The target is the WXG100 family type VII secretion target from Corynebacterium sp. 13CS0277.

Target sequence: MKLDHSLQITSTTTELHRIAHEIGTQLWCDVKRLQHGRLPEDGDTLNELHAKWQEANAMLRDLGREARADGASVEDISDTIANAPIS

Starting nanobody, numbered sequentially along the chain: QVQLVESGGGLVQAGGSLRLSCAASGFTSSISLIAWYRQAPGKEREWVAAIQIFFGITKYADSVKGRFTISRDNAKNTVYLQMNSLKPEDTAVYYCYVNSSGHYWGQGTQVTVSA

A model of the two together, with the target as the first chain:
């Protein structure tokens, strides 16, 4: 797989991990509120994070298609995503 | 505009089952979470179950774990609460709650579990 595709897929996957972590943090806070008989915060923050997550997934899908058009295998793309740094 | 319509409440004997439905309509912002709360006479409203819409993550109060299941119909904007092994302690008005750009409540549906 070309280096530019590898770097872009890696960067986008790392951003997906960051967004997923933020979503998880907000869900944990909401669960704590529910358990103590309180209401969750308004859903604006989760809705914004979900929109960013969908946008990054769409970008990753497009990068995968571009890499495939340039001859990358499904396995190479899959491995690049799996090996992307979490932090 | 925004409407939450609960249904499926009723009278049932202990050990029985009921399925509650919550139909949500009129929302202009994305729904992030749907939950069920209940209120028994003389008690404060308590949380029962929740489903996070984006990832389908479900959570339950300890008092209902293993007996109640919250689920969503992908083809409809409807959330269900399947209540199995019902106990007299489950007797309450059950409220649907939606979290979006605000907090929205249904009118409630009565569940009565007789000994």

All structures and changes in binding described here are computed, not measured.

## Candidate 1

N99D+S100W+S101D+G102N alters CDR3. Binder N99 hydrogen-bonds to the backbone of target E41 and G43, S100 to that of G43, and S101 to D44, while G102 grazes D42. If these replacements are introduced, the predicted verdict for binding is impairment. No reliable pose emerges, possibly because the new aspartates face an acidic target loop.

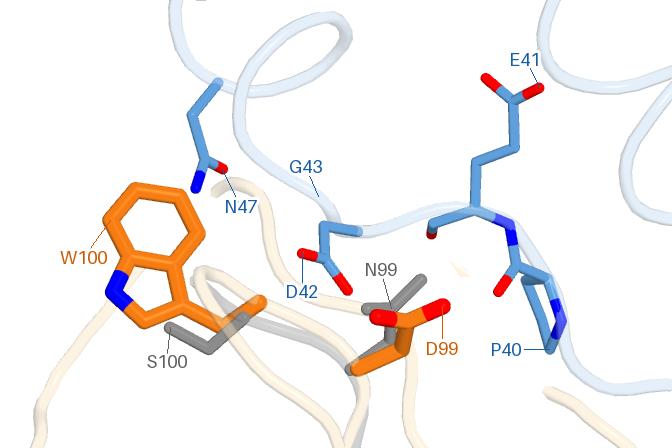
N99D and S100W overlaid on the incumbent's pose near target P40 to G43, with old side chains gray, new ones orange and target residues blue. Each close-up shows one of several predicted models, with close polar atoms joined by dashes; the text counts only contacts that most of the models share.

## Candidate 2

I31V+F55Y changes a CDR1 residue that grazes target N47 and a CDR2 ring that rests on target I23 and W53. The pair weakens predicted binding. Its placement is uncertain, but the added hydroxyl may suit that nonpolar patch poorly.

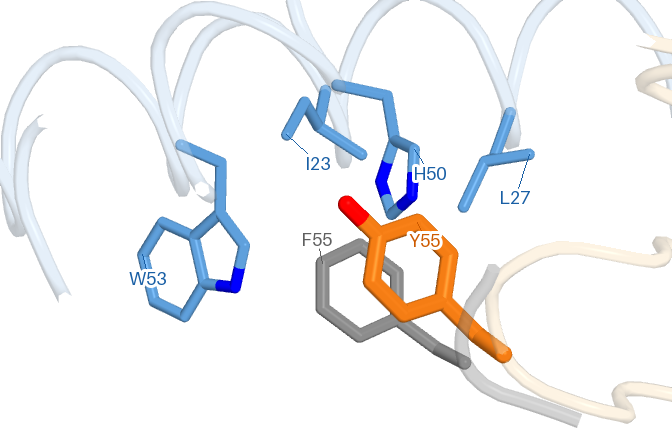
F55Y beside target I23, L27, H50 and W53.

## Candidate 3

In S30D+S32T+S101G, binder S30 starts with a backbone hydrogen bond to target N47, S32 lies against L46, and S101 bonds to D44. The model expects binding to fall. Glycine cannot keep the side-chain bond to D44, but without a dependable pose the cause stays open.

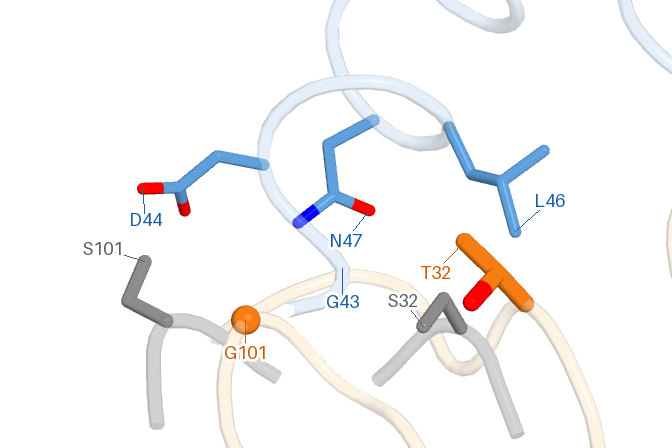
S32T and S101G near target G43, D44, L46 and N47.

## Candidate 4

S30H+F55L+Y97L+S101R replaces the serines bonded to target N47 and D44, the ring on target I23 and W53, and the CDR3 tyrosine on target L39 and P40. This set seems unfavorable to predicted binding. No clear pose results, though leucines may cover those nonpolar patches less fully than rings.

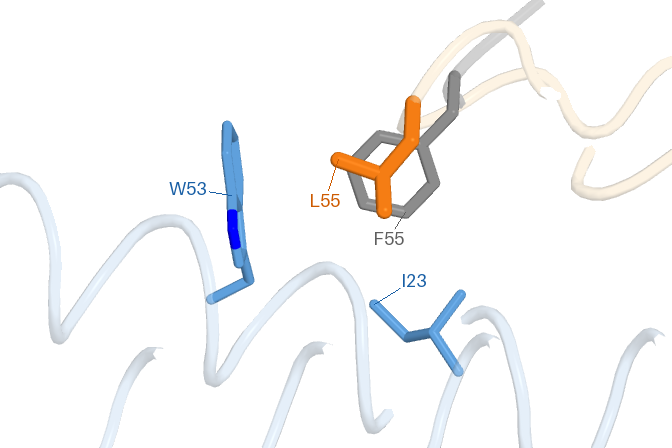
F55L beside target I23 and W53.

## Candidate 5

S32T+Q52F+F55W+N99I spans all three CDRs. Binder S32 touches target L46, Q52 touches L27, F55 meets I23 and W53, and N99 bonds to the backbone of E41 and G43. Together the replacements are predicted to make the nanobody bind better, and it becomes the incumbent.

Binder F52 spreads across target L27, D30, V31 and L46, and W55 meets I23, L27, L46 and H50. Binder T32 adds target G43, while I99 lies against P40 and D42. Broader nonpolar packing probably outweighs the hydrogen bonds lost at binder positions 99 and 30, though no replacement can be credited alone.

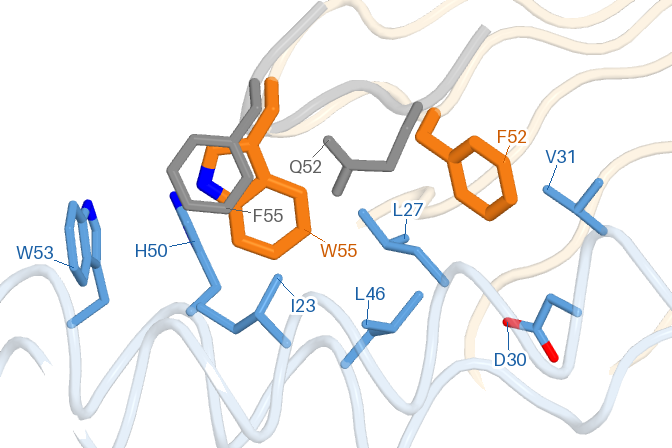
F55W and Q52F among target I23, L27, D30, V31, L46 and H50.

## Candidate 6

S30G+F54W changes a serine that now only grazes target N47 and a CDR2 ring lying on target L46, N47 and H50. The pair renders the binder more potent in predicted binding and is carried forward. Binder G30 restores the backbone bond to target N47, and W54 also bonds to N47 while staying against H50. Better polar pairing with this asparagine may explain the gain.

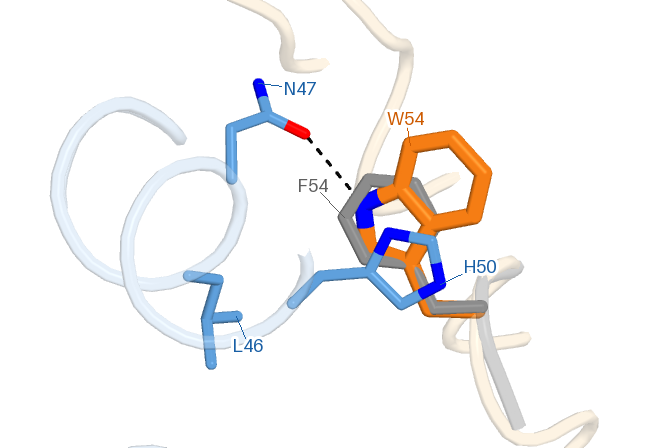
F54W beside target L46, N47 and H50.

## Candidate 7

In T32D+F52I+H103Y, binder T32 initially contacts target G43 and L46, F52 covers L27, D30 and V31, and H103 touches E41. If these are introduced, the predicted verdict is severe impairment. The model finds no settled pose. A charge beside target L46 and the loss of the ring at binder position 52 are plausible causes.

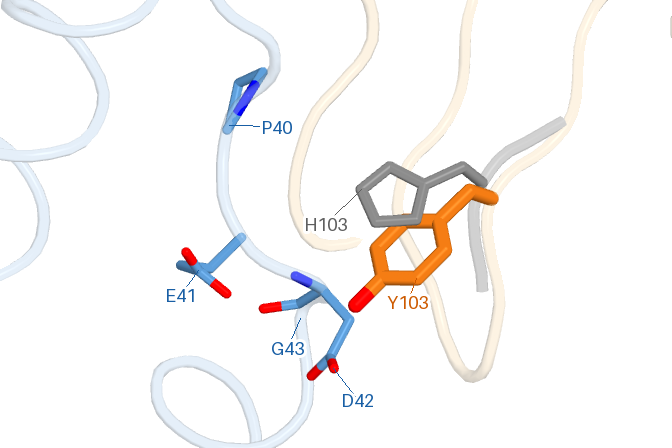
H103Y overlaid on the incumbent's pose near target P40 to G43.

## Candidate 8

L33I+I57Y+Y97F+I99M alters two marginal contacts, binder L33 near target L34 and P40 and I57 near target L27. It also alters Y97, on target L39 and P40, and I99, on target P40 and D42. The set weakens predicted binding. Binder I33 and M99 reach more of the target, F97 keeps its partners, and Y57 only brushes target V31. These contacts do not explain the decline.

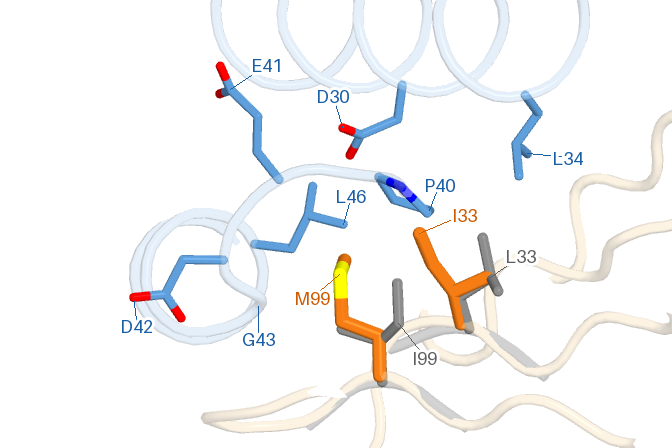
I99M and L33I near target D30, L34, P40 to G43 and L46.

## Candidate 9

W54V+I57W+T58I reworks CDR2. Binder W54 bonds to target N47 and touches H50, I57 skims L27, and T58 has no persistent partner. The model expects binding to rise, and this candidate becomes the incumbent.

Binder W57 covers target L27, W28 and V31, V54 sits against L46 and H50, and I58 still makes no lasting contact. Binder W55 shifts from target L46 and H50 toward A20 and G24, and F52 gains L34. Fuller coverage of this hydrophobic helix face likely offsets the lost bond to target N47.

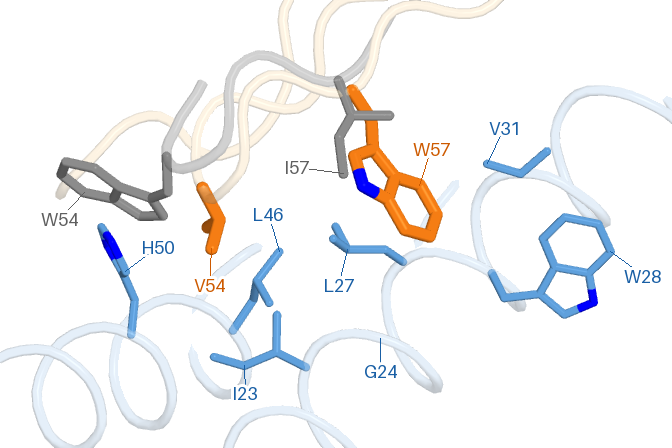
W54V and I57W near target L27, W28, V31, L46 and H50.

## Candidate 10

T32S+L33P+S100G changes the CDR1 residues on target G43, L46 and P40, and the serine whose backbone bonds to target G43. In the incumbent, this set seems strongly unfavorable to predicted binding. No trustworthy pose is obtained. Proline restricts a backbone and glycine loosens it, so either could disturb the loops flanking target G43.

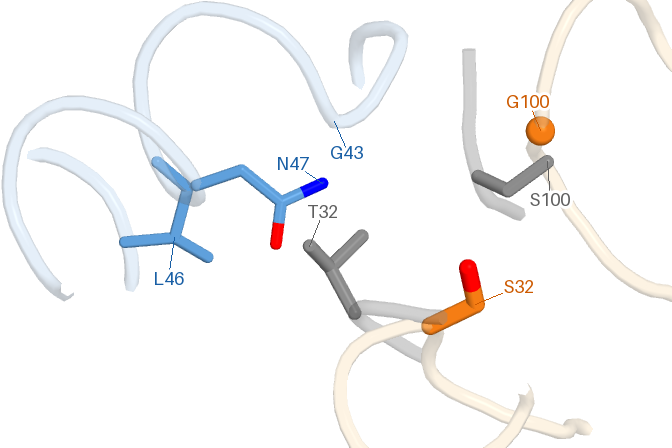
T32S and S100G overlaid on the incumbent's pose near target G43, L46 and N47.

## Candidate 11

T32N+S101K replaces the threonine against target G43 and L46 and a serine that now only skirts target D42 and D44. The pair is predicted to make the nanobody bind much worse. Its pose is unresolved. Lysine near acidic residues does not rescue it, and asparagine may fit target L46 less well than threonine with its methyl group.

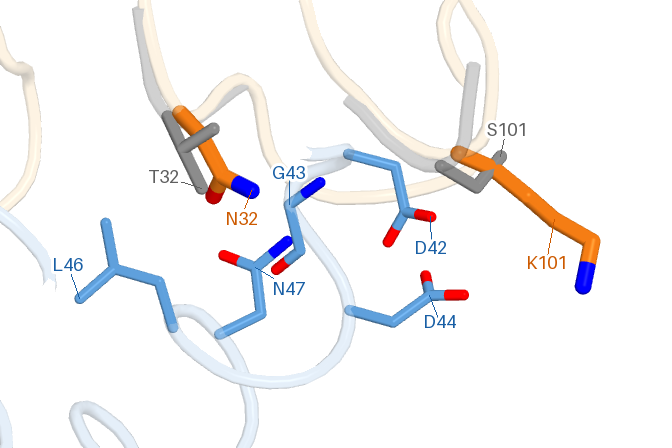
T32N and S101K overlaid on the incumbent's pose near target D42, G43, D44 and L46.

## Candidate 12

In W57F+S100I+S101E, binder W57 starts on target L27, W28 and V31, S100 bonds to the G43 backbone, and S101 grazes D42 and D44. The replacements render the binder far less potent in predicted binding. No convincing pose forms. The smaller ring may lose coverage, and glutamate may be repelled by the target's aspartates.

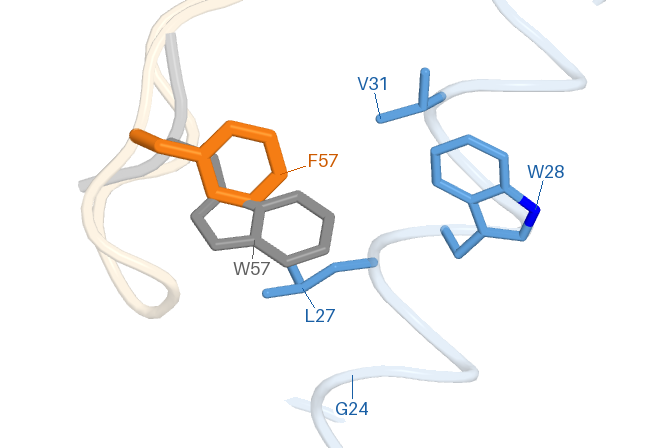
W57F overlaid on the incumbent's pose near target G24, L27, W28 and V31.

## Candidate 13

W55K+I99H replaces the tryptophan spanning target A20, I23, G24, L27 and W53 and the isoleucine on target P40 and D42. If both are introduced, the predicted verdict is a large impairment. Binder K55 retains only target I23 and L27, and H99 only P40. Packing shrinks at both sites, and a charge on the hydrophobic face probably adds to the cost.

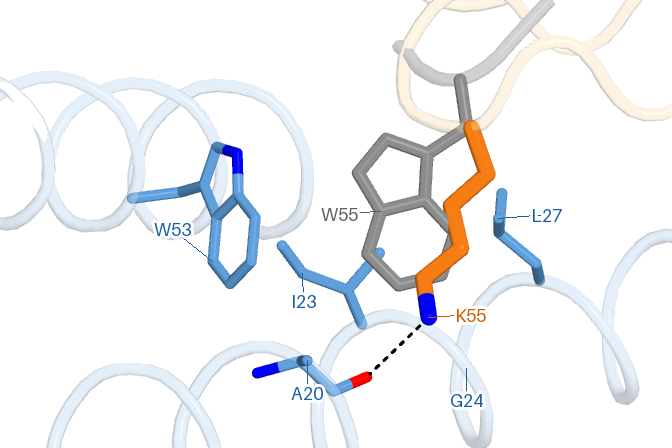
W55K beside target A20, I23, G24, L27 and W53.

## Candidate 14

G30R+V54I+W55F+W57V changes the glycine bonded to target N47, the valine on target L46 and H50, and both tryptophans along the target helix from A20 to V31. The set greatly weakens predicted binding. Binder R30 keeps the N47 bond and adds one to target H50, while I54 touches both residues. However, F55 holds only target I23 and H50, and V57 scarcely reaches L27. The added bond apparently cannot replace the tryptophans' broad surfaces.

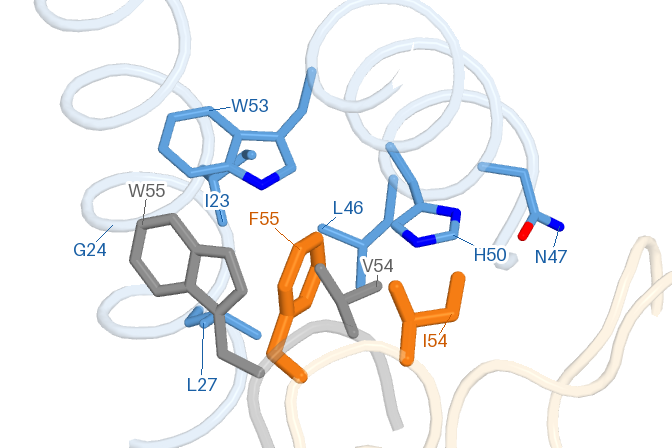
W55F and V54I near target I23, L27, L46, N47, H50 and W53.

## Candidate 15

In F52Y+I99V+S100N, binder F52 initially covers target L27, D30, V31 and L34, I99 touches P40 and D42, and S100 bonds to the G43 backbone. The model expects binding to fall sharply. Binder Y52 bonds to target D30 and gains L46 but leaves V31 and L34. Binder V99 loses target P40 and W55 loses A20 and G24, while N100 keeps the backbone bond. Lost nonpolar packing again seems to outweigh polar gains.

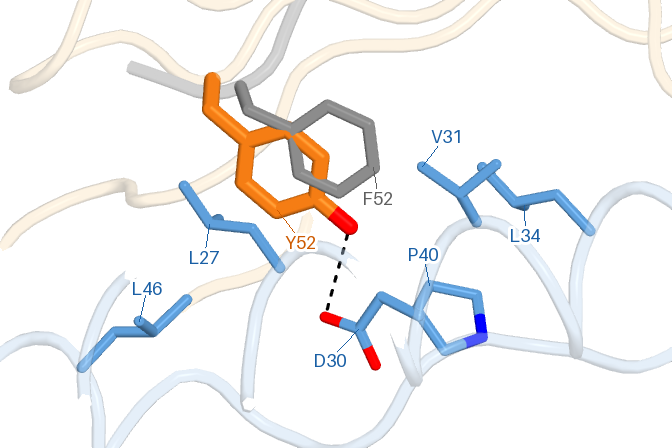
F52Y among target L27, D30, V31, L34 and L46.

## Candidate 16

A50G+W57Y+Y97E+I99V alters an alanine grazing target L34, the tryptophan on target L27, W28 and V31, and the CDR3 residues on target L39, P40 and D42. This set seems highly unfavorable to predicted binding. It cannot be placed reliably, but smaller side chains and a charge facing target L39 and P40 could both contribute.

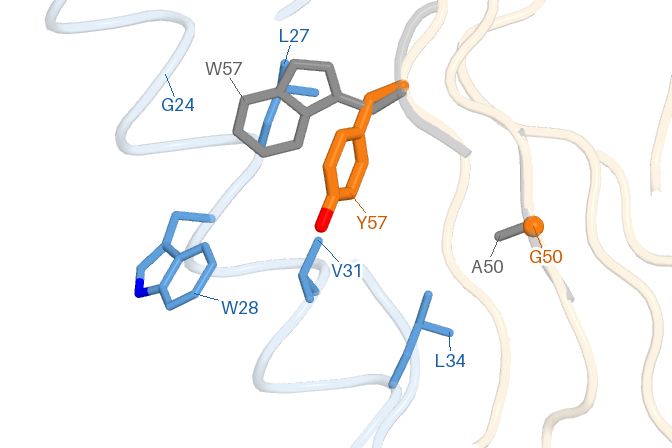
W57Y and A50G overlaid on the incumbent's pose near target L27, W28, V31 and L34.

## Final design and target preferences

The best design is candidate 9, which differs from the start by S30G+S32T+Q52F+F54V+F55W+I57W+T58I+N99I. It is predicted to bind far better than the start, with moderate confidence in the modelled interface.

Final sequence: QVQLVESGGGLVQAGGSLRLSCAASGFTSGITLIAWYRQAPGKEREWVAAIFIVWGWIKYADSVKGRFTISRDNAKNTVYLQMNSLKPEDTAVYYCYVISSGHYWGQGTQVTVSA

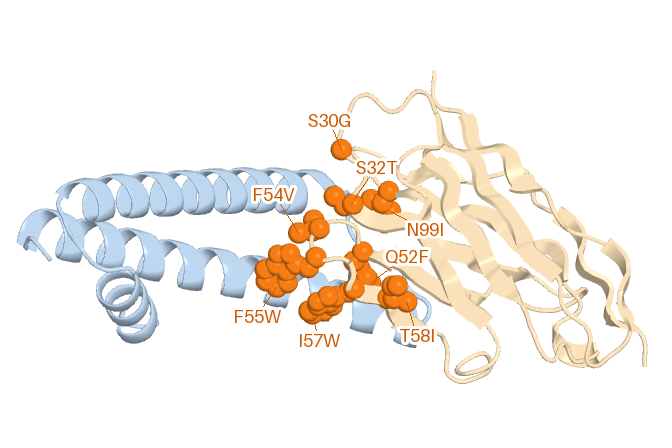
The final complex, with the target pale blue, the binder pale orange and side chains that differ from the start as orange spheres.

Because replacements always come in groups, preferences at single positions are inferences. The predictions chiefly favor large aromatic side chains at binder positions 52, 55 and 57, here phenylalanine and two tryptophans, covering the target helix from A20 to L34. Framework W47 extends this coverage to target Q35. Compact binder T32 and V54 suit target L46, and G30 supplies a backbone bond to N47.

At the target loop, the predictions favor nonpolar packing on L39 and P40, provided by binder L33, Y37, Y97, I99 and W105, together with the backbone bond from S100 to target G43. They disfavor combinations that shrink the CDR2 aromatics, put charges on nonpolar patches, or trade packing for an extra hydrogen bond. Although the target loop is acidic, no candidate with a charge of either sign at binder position 101 improves predicted binding.